# Recognition of a Cenarchaeum biotin ligase by a minibinder

Target, biotin--[acetyl-CoA-carboxylase] ligase from an unclassified Cenarchaeum: MIKQEQIDYLRVALQKDSNIFGSNIIFSDTVQSTQDALIKIADSASDGTIWLTRSQLSGRGRHGRVWLSPPGSLTFSVLIRPGIPAHKAGTLMMTSAVSLYSVLCRYTSAVSIKWPNDIMIDGKVAGIVIDTAISDVIQWAVIGVGVNVSIETKDMPGIDTVSNHTTDASAYEILLEFLKELNRHHMNQYRDIQRIYKEECSTIGNMVHYGDIQGLAIDIDKDGALLVQMEDNIKRVIIS

Starting binder: DMRAEIIAAALEFLRKSGKRFTPIHYDALRYQVRRLARRLGGNLSDEEIDAIIDEALEESGIAKYAD

Computed backbone of the complex, before any changes:
């Protein structure tokens, strides 16, 4: 849980590194959804705006799923104006997953990426959702992140929390380190992200089932799509 | 004594990570080694941290990631 005074520390720490984040941090003690709130202002908000909350009442996952934000959750959204071509939208999901994976590995060794956006230990510890405004380029992207830092997992099958695996991680440190990793990749123009994501993705090599596509996950395409070997052909599953 | 304890922790990290060892895992292990050293009351130079990691990799039979 992020304390009010830690928000001020976050601003200072981010400003030291020419980071695009930290100049505009919006904190709400309670909000329906940081994702929806930031999207609502995205056309006018500055690049690197962060919307952070202690409590989210109606969090969104992918495909209409609900993201629960119980006590002990880290919940935030960040705005990026990357100006990259629309066909590279999948790069932002891969970058976010790699960044969060990298940070959590600093605290425990059993972390994995489950395509496209789930970060796992013994169960799901984090999820990522991305909304974009696209024309020929991506005009803005809002990256929503939920991390189970120290939640109660009793009666939550398939869900895990970082605190089951380490005593050293805090919501503040995870947030700060994630934003630093995200900024580093952003400043590096996302060089090598698809290769790095592919190296770290645990889905490759396993049988998968997405709708009517069922087969062996064999690769990650340049746009982040999962390549699945079916009986006679290879099918693409698109990040949505 | 401190060094031996840190090497043991590094070996456990490598065991739990499985057989893949990438630059992300190296970075992660540097963080974990430095944190443990501070908890044990010491400060390790970057060279000492890298030497510990190299020793743990050798003992685990894990090759460094590809050039």
């Amino acid at each position: 849980m992020i304390k009010q005074e830690q928000i001020d520390y976050l601003r200072v720490a981010l400003q030291k590194d020419s980071n695009i984040f930290g100049s505009n941090i919006i904190f709400s003690d309670t909000v329906q959804s940081t994702q929806d709130a930031l999207i609502k202002i995205a056309d006018s908000a500055s690049d690197g705006t962060i919307w952070l909350t202690r409590s989210q009442l109606s969090g969104r996952g992918r495909h209409g799923r609900v993201w629960l934000s119980p006590p002990g959750s880290l919940t935030f959204s960040v705005l990026i104006r990357p100006g990259i071509p629309a066909h590279k939208a999948g790069t932002l999901m891969m970058t976010s997953a790699v960044s969060l994976y990298s940070v959590l590995c600093r605290y425990t060794s059993a972390v994995s990426i489950k395509w496209p956006n789930d970060i796992m230990i013994d169960g799901k510890v984090a999820g990522i959702v991305i909304d974009t405004a696209i024309s020929d380029v991506i005009q803005w992207a809002v990256i929503g992140v939920g991390v189970n830092v120290s939640i109660e997992t009793k009666d939550m099958p398939g869900i895990d929390t970082v605190s089951n695996h380490t005593t050293d991680a805090s919501a503040y440190e995870i947030l700060l380190e994630f934003l630093k990793e995200l900024n580093r990749h952003h400043m590096n123009q996302y060089r090598d992200i698809q290769r790095i994501y592919k190296e770290e993705c645990s889905t490759i090599g396993n049988m998968v089932h997405y709708g009517d596509i069922q087969g062996l996950a064999i690769d990650i395409d340049k746009d982040g799509a999962l390549l699945v070997q079916m009986e006679d052909n290879i099918k693409r599953v698109i990040i949505s | 004594d401190m060094r031996a304890e840190i090497i043991a922790a590094a070996l456990e990290f490598l065991r739990k990570s499985g057989k893949r060892f990438t630059p992300i895992h190296y970075d992660a292990l540097r963080y974990q080694v430095r944190r443990l050293a501070r908890r044990l009351g010491g400060n390790l130079s970057d060279e000492e941290i890298d030497a510990i990691i190299d020793e743990a990799l050798e003992e685990s039979g894990i090759a460094k990631y590809a050039d």

The binder has 67 residues, and every higher number below belongs to the target. The site centers on a target helix bearing Y101, S102, C105, R106 and Y107, flanked by S109, D168 and E200. The binder's second helix lies against it, with further contacts from the first helix and the connecting loop.

All structures and binding effects here, however plausible, are computed rather than measured. Each design is compared with the template, the best sequence so far, initially the starting binder.

## 1. A28V/Y31W

In the second helix, A28 packs against C105 and R106, and Y31 against R106. The variant's predicted binding falls far below the template's. No reliable binding geometry emerges, possibly because two larger side chains crowd the target helix.

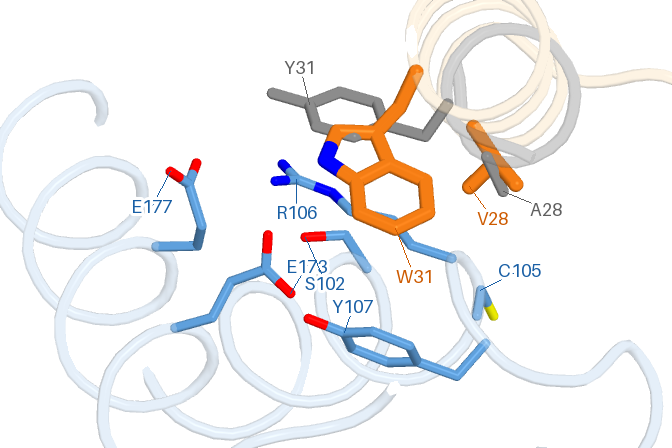
A28V/Y31W near target C105 and R106, with old side chains gray, new ones orange and target residues blue. Here and below, any dashes link polar atoms that lie close in one sampled model; some don't hold up in repeat predictions, and the text doesn't count them.

## 2. H25S/Y31L

H25 hydrogen-bonds to Y101, while Y31 rests on R106. Compared with the template, this binder shows a large predicted loss of affinity. Its placement is uncertain. Serine may be too short to reach Y101, and leucine lacks a flat ring to lay against arginine.

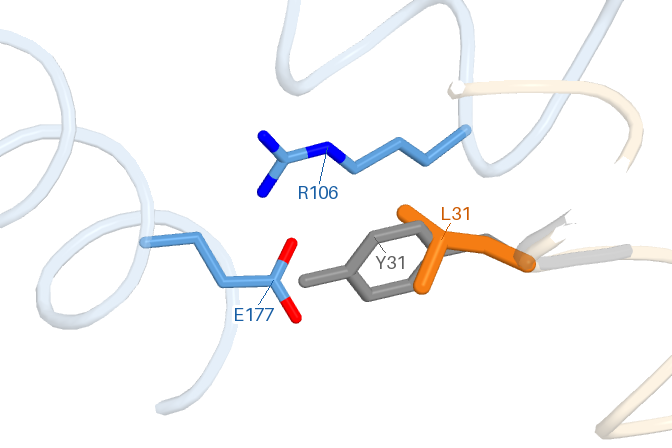
Y31L overlaid on the template's pose, near target R106 and E177.

## 3. I24R/R35F

I24 packs against Y101, S102 and E200; R35 hydrogen-bonds to the R106 backbone and lies against Y107 and D168. The new sequence is predicted to bind much more loosely. It finds no dependable pose, perhaps because a charge enters a close packing site while a hydrogen-bond donor disappears.

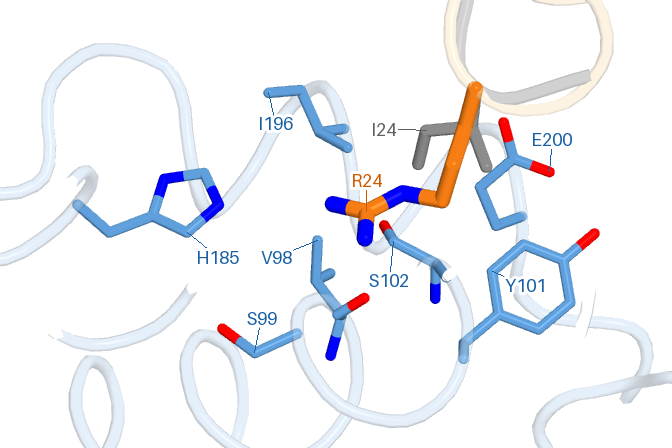
I24R overlaid on the template's pose, near target Y101, S102 and E200.

## 4. A28D/R35D

A28 sits against C105 and R106, and R35 reaches the R106 backbone, Y107 and D168. Judged against the template, the pair greatly diminishes modelled binding. No pose is well defined. Aspartate may be poorly hydrated at 28 and repelled by D168 at 35.

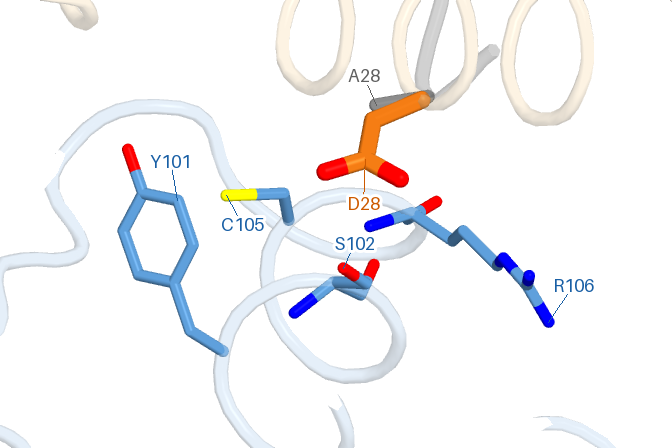
A28D overlaid on the template's pose, near target C105 and R106.

## 5. T22S/Q32W

Loop residue T22 packs against E200 and hydrogen-bonds to it. Q32 lies on R106 and bonds to the C105 and R106 backbone. Of the two sequences, the template is the better predicted binder. S22 keeps the hydrogen bond without the packing, and W32 only grazes R106 and Y107. A new R20 salt bridge to E200 apparently cannot compensate.

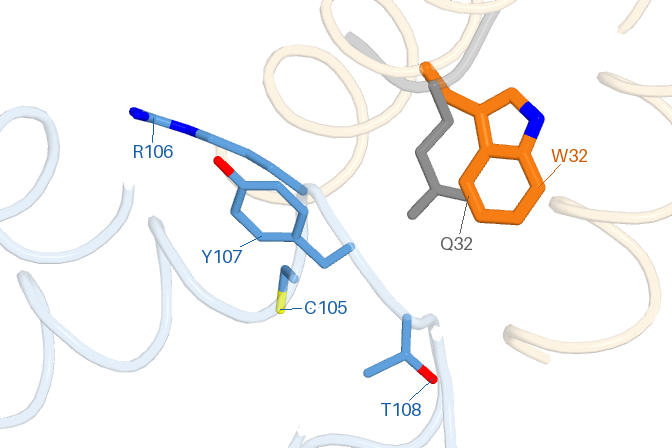
Q32W beside target C105, R106 and Y107.

## 6. K16T/I24L

K16, in the first helix, brushes S109, while I24 contacts Y101, S102 and E200. Predicted binding after these replacements is much weaker. T16 gains a hydrogen bond to S109, but L24 trades E200 for C105, and T22 also loses E200. Leucine's different branching may disturb the neighboring loop.

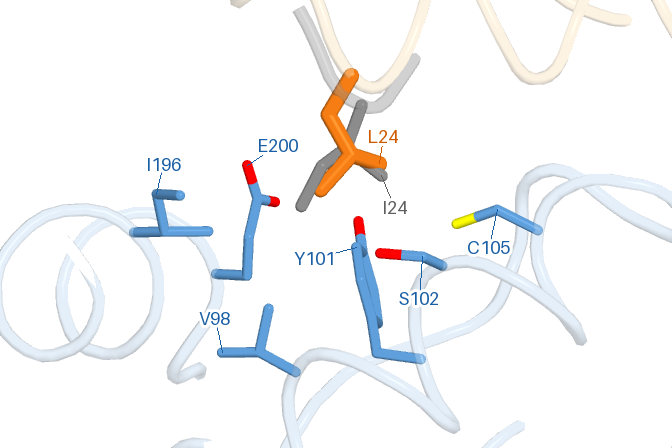
I24L among target Y101, S102, C105 and E200.

## 7. S17D/A28E

S17, in the loop, makes slight contact with S109; A28 faces C105 and R106. The variant is predicted to underperform the template by a wide margin. No credible complex results. Although glutamate could pair with R106, position 28 may lack room for it.

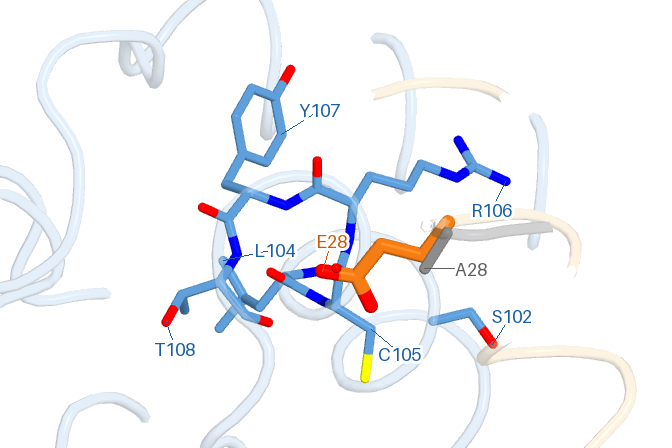
A28E overlaid on the template's pose, near target C105 and R106.

## 8. S17L/R20K

Loop residues S17 and R20 only skim S109 and E199, respectively. Compared with the template, this binder shows a predicted gain in affinity, and it becomes the new template. L17 packs against S109, and K20 forms a salt bridge with E199. The F13 backbone now bonds to S109, and K19 to Y101 and the E200 backbone. The loop seems better seated, though neither replacement can be credited alone.

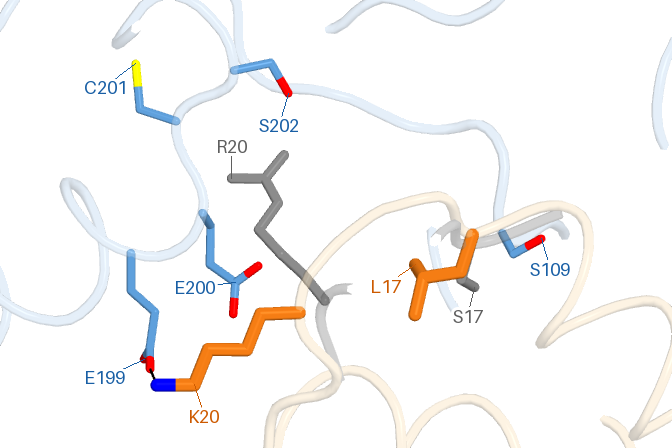
S17L/R20K with target S109, E199 and E200.

## 9. F13W/K19L

F13, in the first helix, packs on S109 and bonds to it through the main chain; K19 bonds to Y101 and the E200 backbone. This sequence is expected to bind far more loosely. The binder shifts: W13 meets G205 and L216, L19 has no lasting contact, and Q32 loses contacts with C105 through Y107. A bulkier ring and a missing donor could both dislodge it.

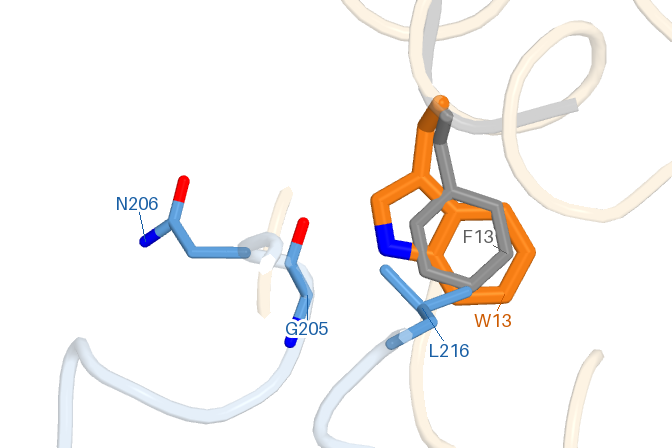
F13W near target G205 and L216, with the old binder laid onto the new pose.

## 10. K20T/R39G

K20 forms a salt bridge with E199, and R39, in the second helix, another with D168. Relative to the template, these replacements diminish predicted binding. Neither new residue holds a contact, and Q32 stops packing on Y107. Losing charge pairs on both flanks is the likely cost.

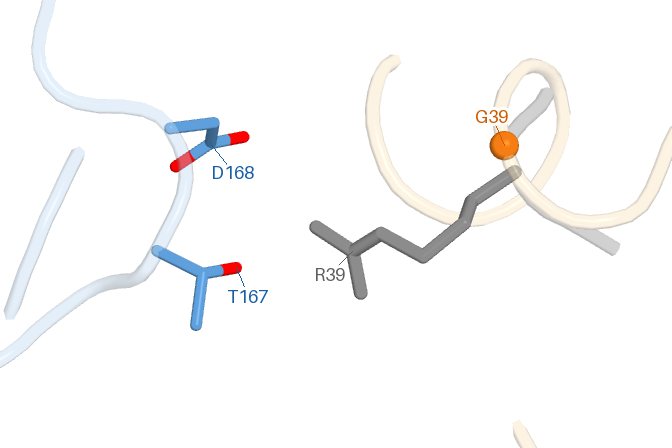
R39G near target T167 and D168.

## 11. L17K/A28K

L17 packs against S109, and A28 against C105 and R106. Between template and variant, the template is by far the better predicted binder. The variant has no settled pose. Lysine at 28 would bring bulk and like charge toward R106. Nonpolar, acidic and basic replacements here have all fared badly, suggesting a size limit, although each came with a second change.

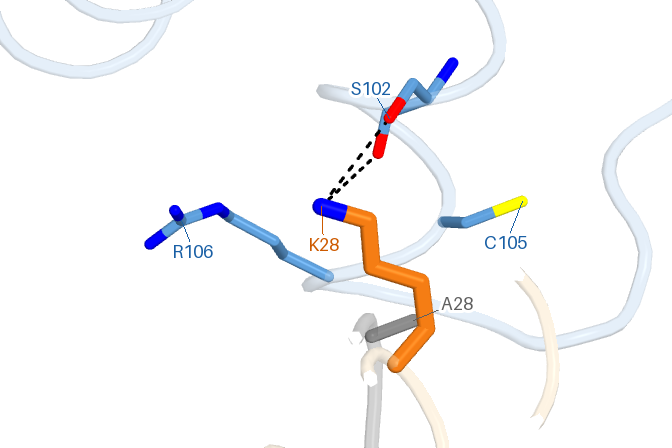
A28K near target S102, C105 and R106.

## 12. F13Y/K19R

F13 contacts S109, while K19 bonds to Y101 and the E200 backbone. Predicted binding after these replacements is stronger, and the variant becomes the template. Y13 retains the S109 contacts, packs on T108 and bonds to the C105 backbone, presumably through its hydroxyl. R19 gives up Y101 but bonds to the E199 and E200 backbone, while packing and forming a salt bridge with E200. Y31 gains a bond to R106, and Q32 loses packing as one bond moves from C105 to Y107. Both new side chains offer extra hydrogen-bond donors, which probably suits these exposed carbonyls.

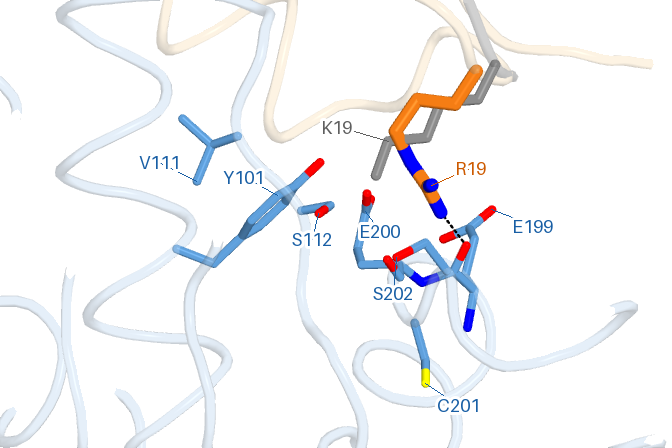
K19R with target Y101, E199 and E200.

## 13. K16R/R19Q

K16 grazes S109, and R19 engages E199 and E200. The variant's predicted binding roughly parallels that of the template, which is retained. R16 makes only glancing contacts. Q19 bonds to Y101 and to both the side chain and backbone of E200, while K20 loses its salt bridge. Hydrogen bonding may therefore matter more than charge at 19.

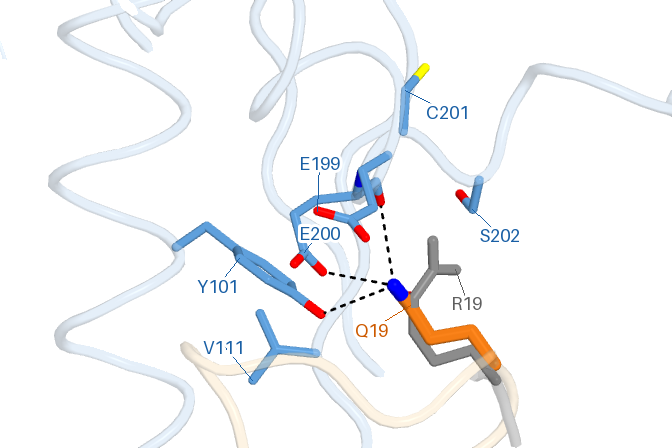
R19Q with target Y101, E199 and E200.

## 14. I24T/L36E

I24 now packs against Y101, S102, C105 and E200; L36, on the same helix, has no persistent target contact. Compared with the template, this binder shows a predicted loss of affinity. T24 keeps only Y101 and S102, E36 contacts nothing steadily, and R19 and K20 lose their salt bridges. Threonine probably fills the site too little to support the loop.

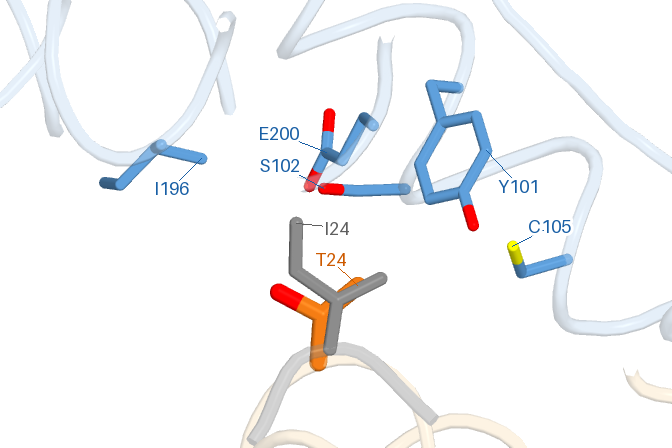
I24T among target Y101, S102, C105 and E200.

## 15. Y13F/Y31H

Y13 bonds to the C105 backbone and contacts T108 and S109; Y31 packs on R106 and bonds to it. The new sequence is predicted to bind much more loosely. It adopts a different pose, with F13 on G205 and L216, and H31 against E199 and I204, bonding to the K198 and C201 backbone. Earlier templates held the original site with F13, so H31 is the likelier cause.

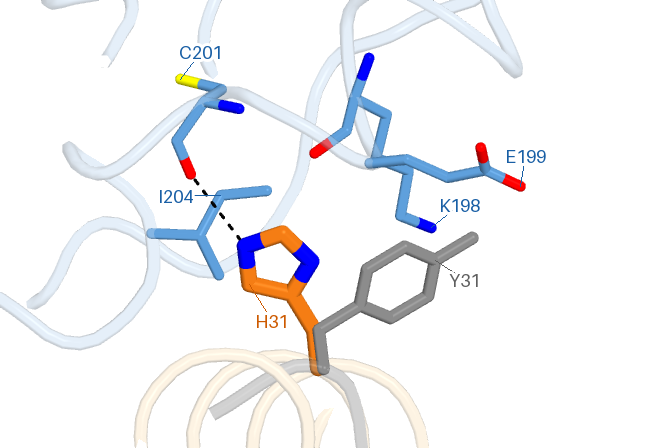
Y31H near target K198, E199, C201 and I204, with the old binder laid onto the new pose.

## 16. L17I/R19I

L17 rests on S109, and R19 grips E199 and E200. Judged against the template, the pair sharply diminishes computed binding. I17 still packs on S109, but I19 has no stable contact. Y13 loses its T108 packing and S109 bond, K20 trades its salt bridge for a backbone bond, and Q32 regains C105 and R106 contacts. As with leucine, a side chain unable to hydrogen-bond seems unsuited to position 19.

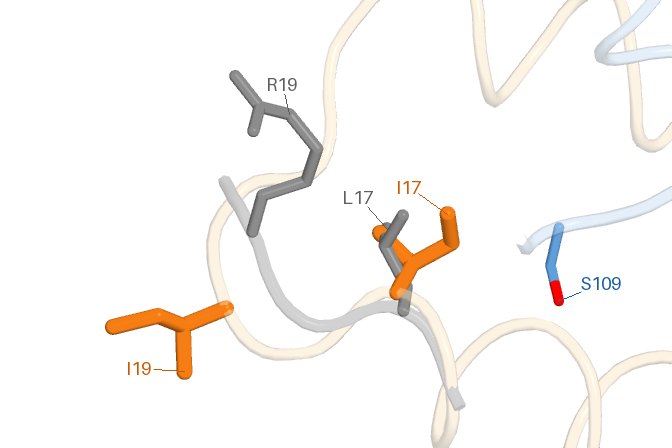
L17I/R19I near target S109, with the old binder laid onto the new pose.

## 17. H25F/D27K

H25 bonds to Y101, and D27 forms a salt bridge with R106 while lying near the like-charged E181. Of the two sequences, the template is much the better predicted binder. The variant cannot be placed with confidence. Phenylalanine cannot supply the Y101 bond, and repulsion between K27 and R106 may outweigh any attraction to E181.

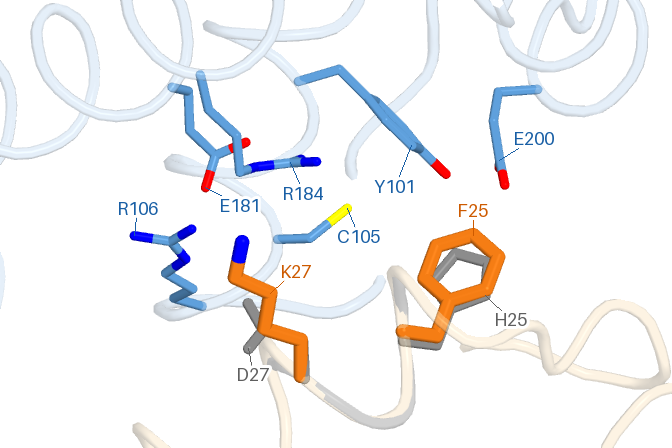
H25F/D27K overlaid on the template's pose, near target Y101, R106 and E181.

## What the target favors

The best sequence is design 12, carrying F13Y/S17L/K19R/R20K. Its interface is confidently modelled, and its predicted binding far exceeds the starting binder's.

Final binder: DMRAEIIAAALEYLRKLGRKFTPIHYDALRYQVRRLARRLGGNLSDEEIDAIIDEALEESGIAKYAD

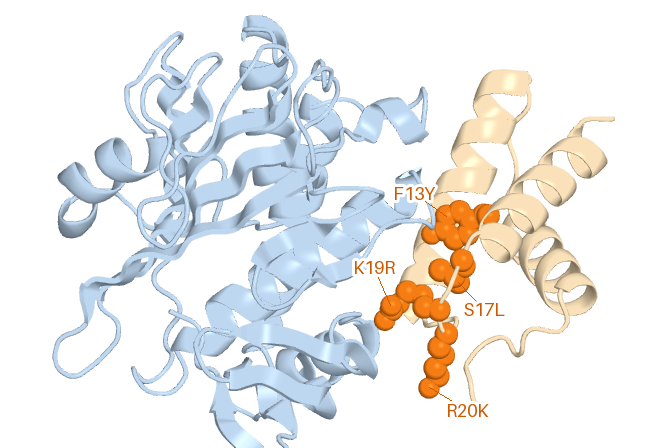
The final complex, with target pale blue, binder pale orange and side chains that differ from the start as orange spheres.

Because replacements came in pairs, individual preferences remain inferences. On the binder's second helix, the predictions favor keeping isoleucine at 24 against Y101 and S102, a small alanine at 28, and tyrosine at 31 on R106. Polar partners surround them: H25 for Y101, D27 for R106, Q32 and R35 for the target backbone, and R35 and R39 for D168.

Outside that helix, they favor Y13 and L17 around S109, and a loop that complements acidic E199 and E200: a long hydrogen-bond donor at 19, lysine at 20 and threonine at 22. They disfavor bulk or charge at 28, reshaping 24 or 31, aliphatic side chains at 19, tryptophan at 13 or 32, and removing the charge pairs with R106, D168 and E199.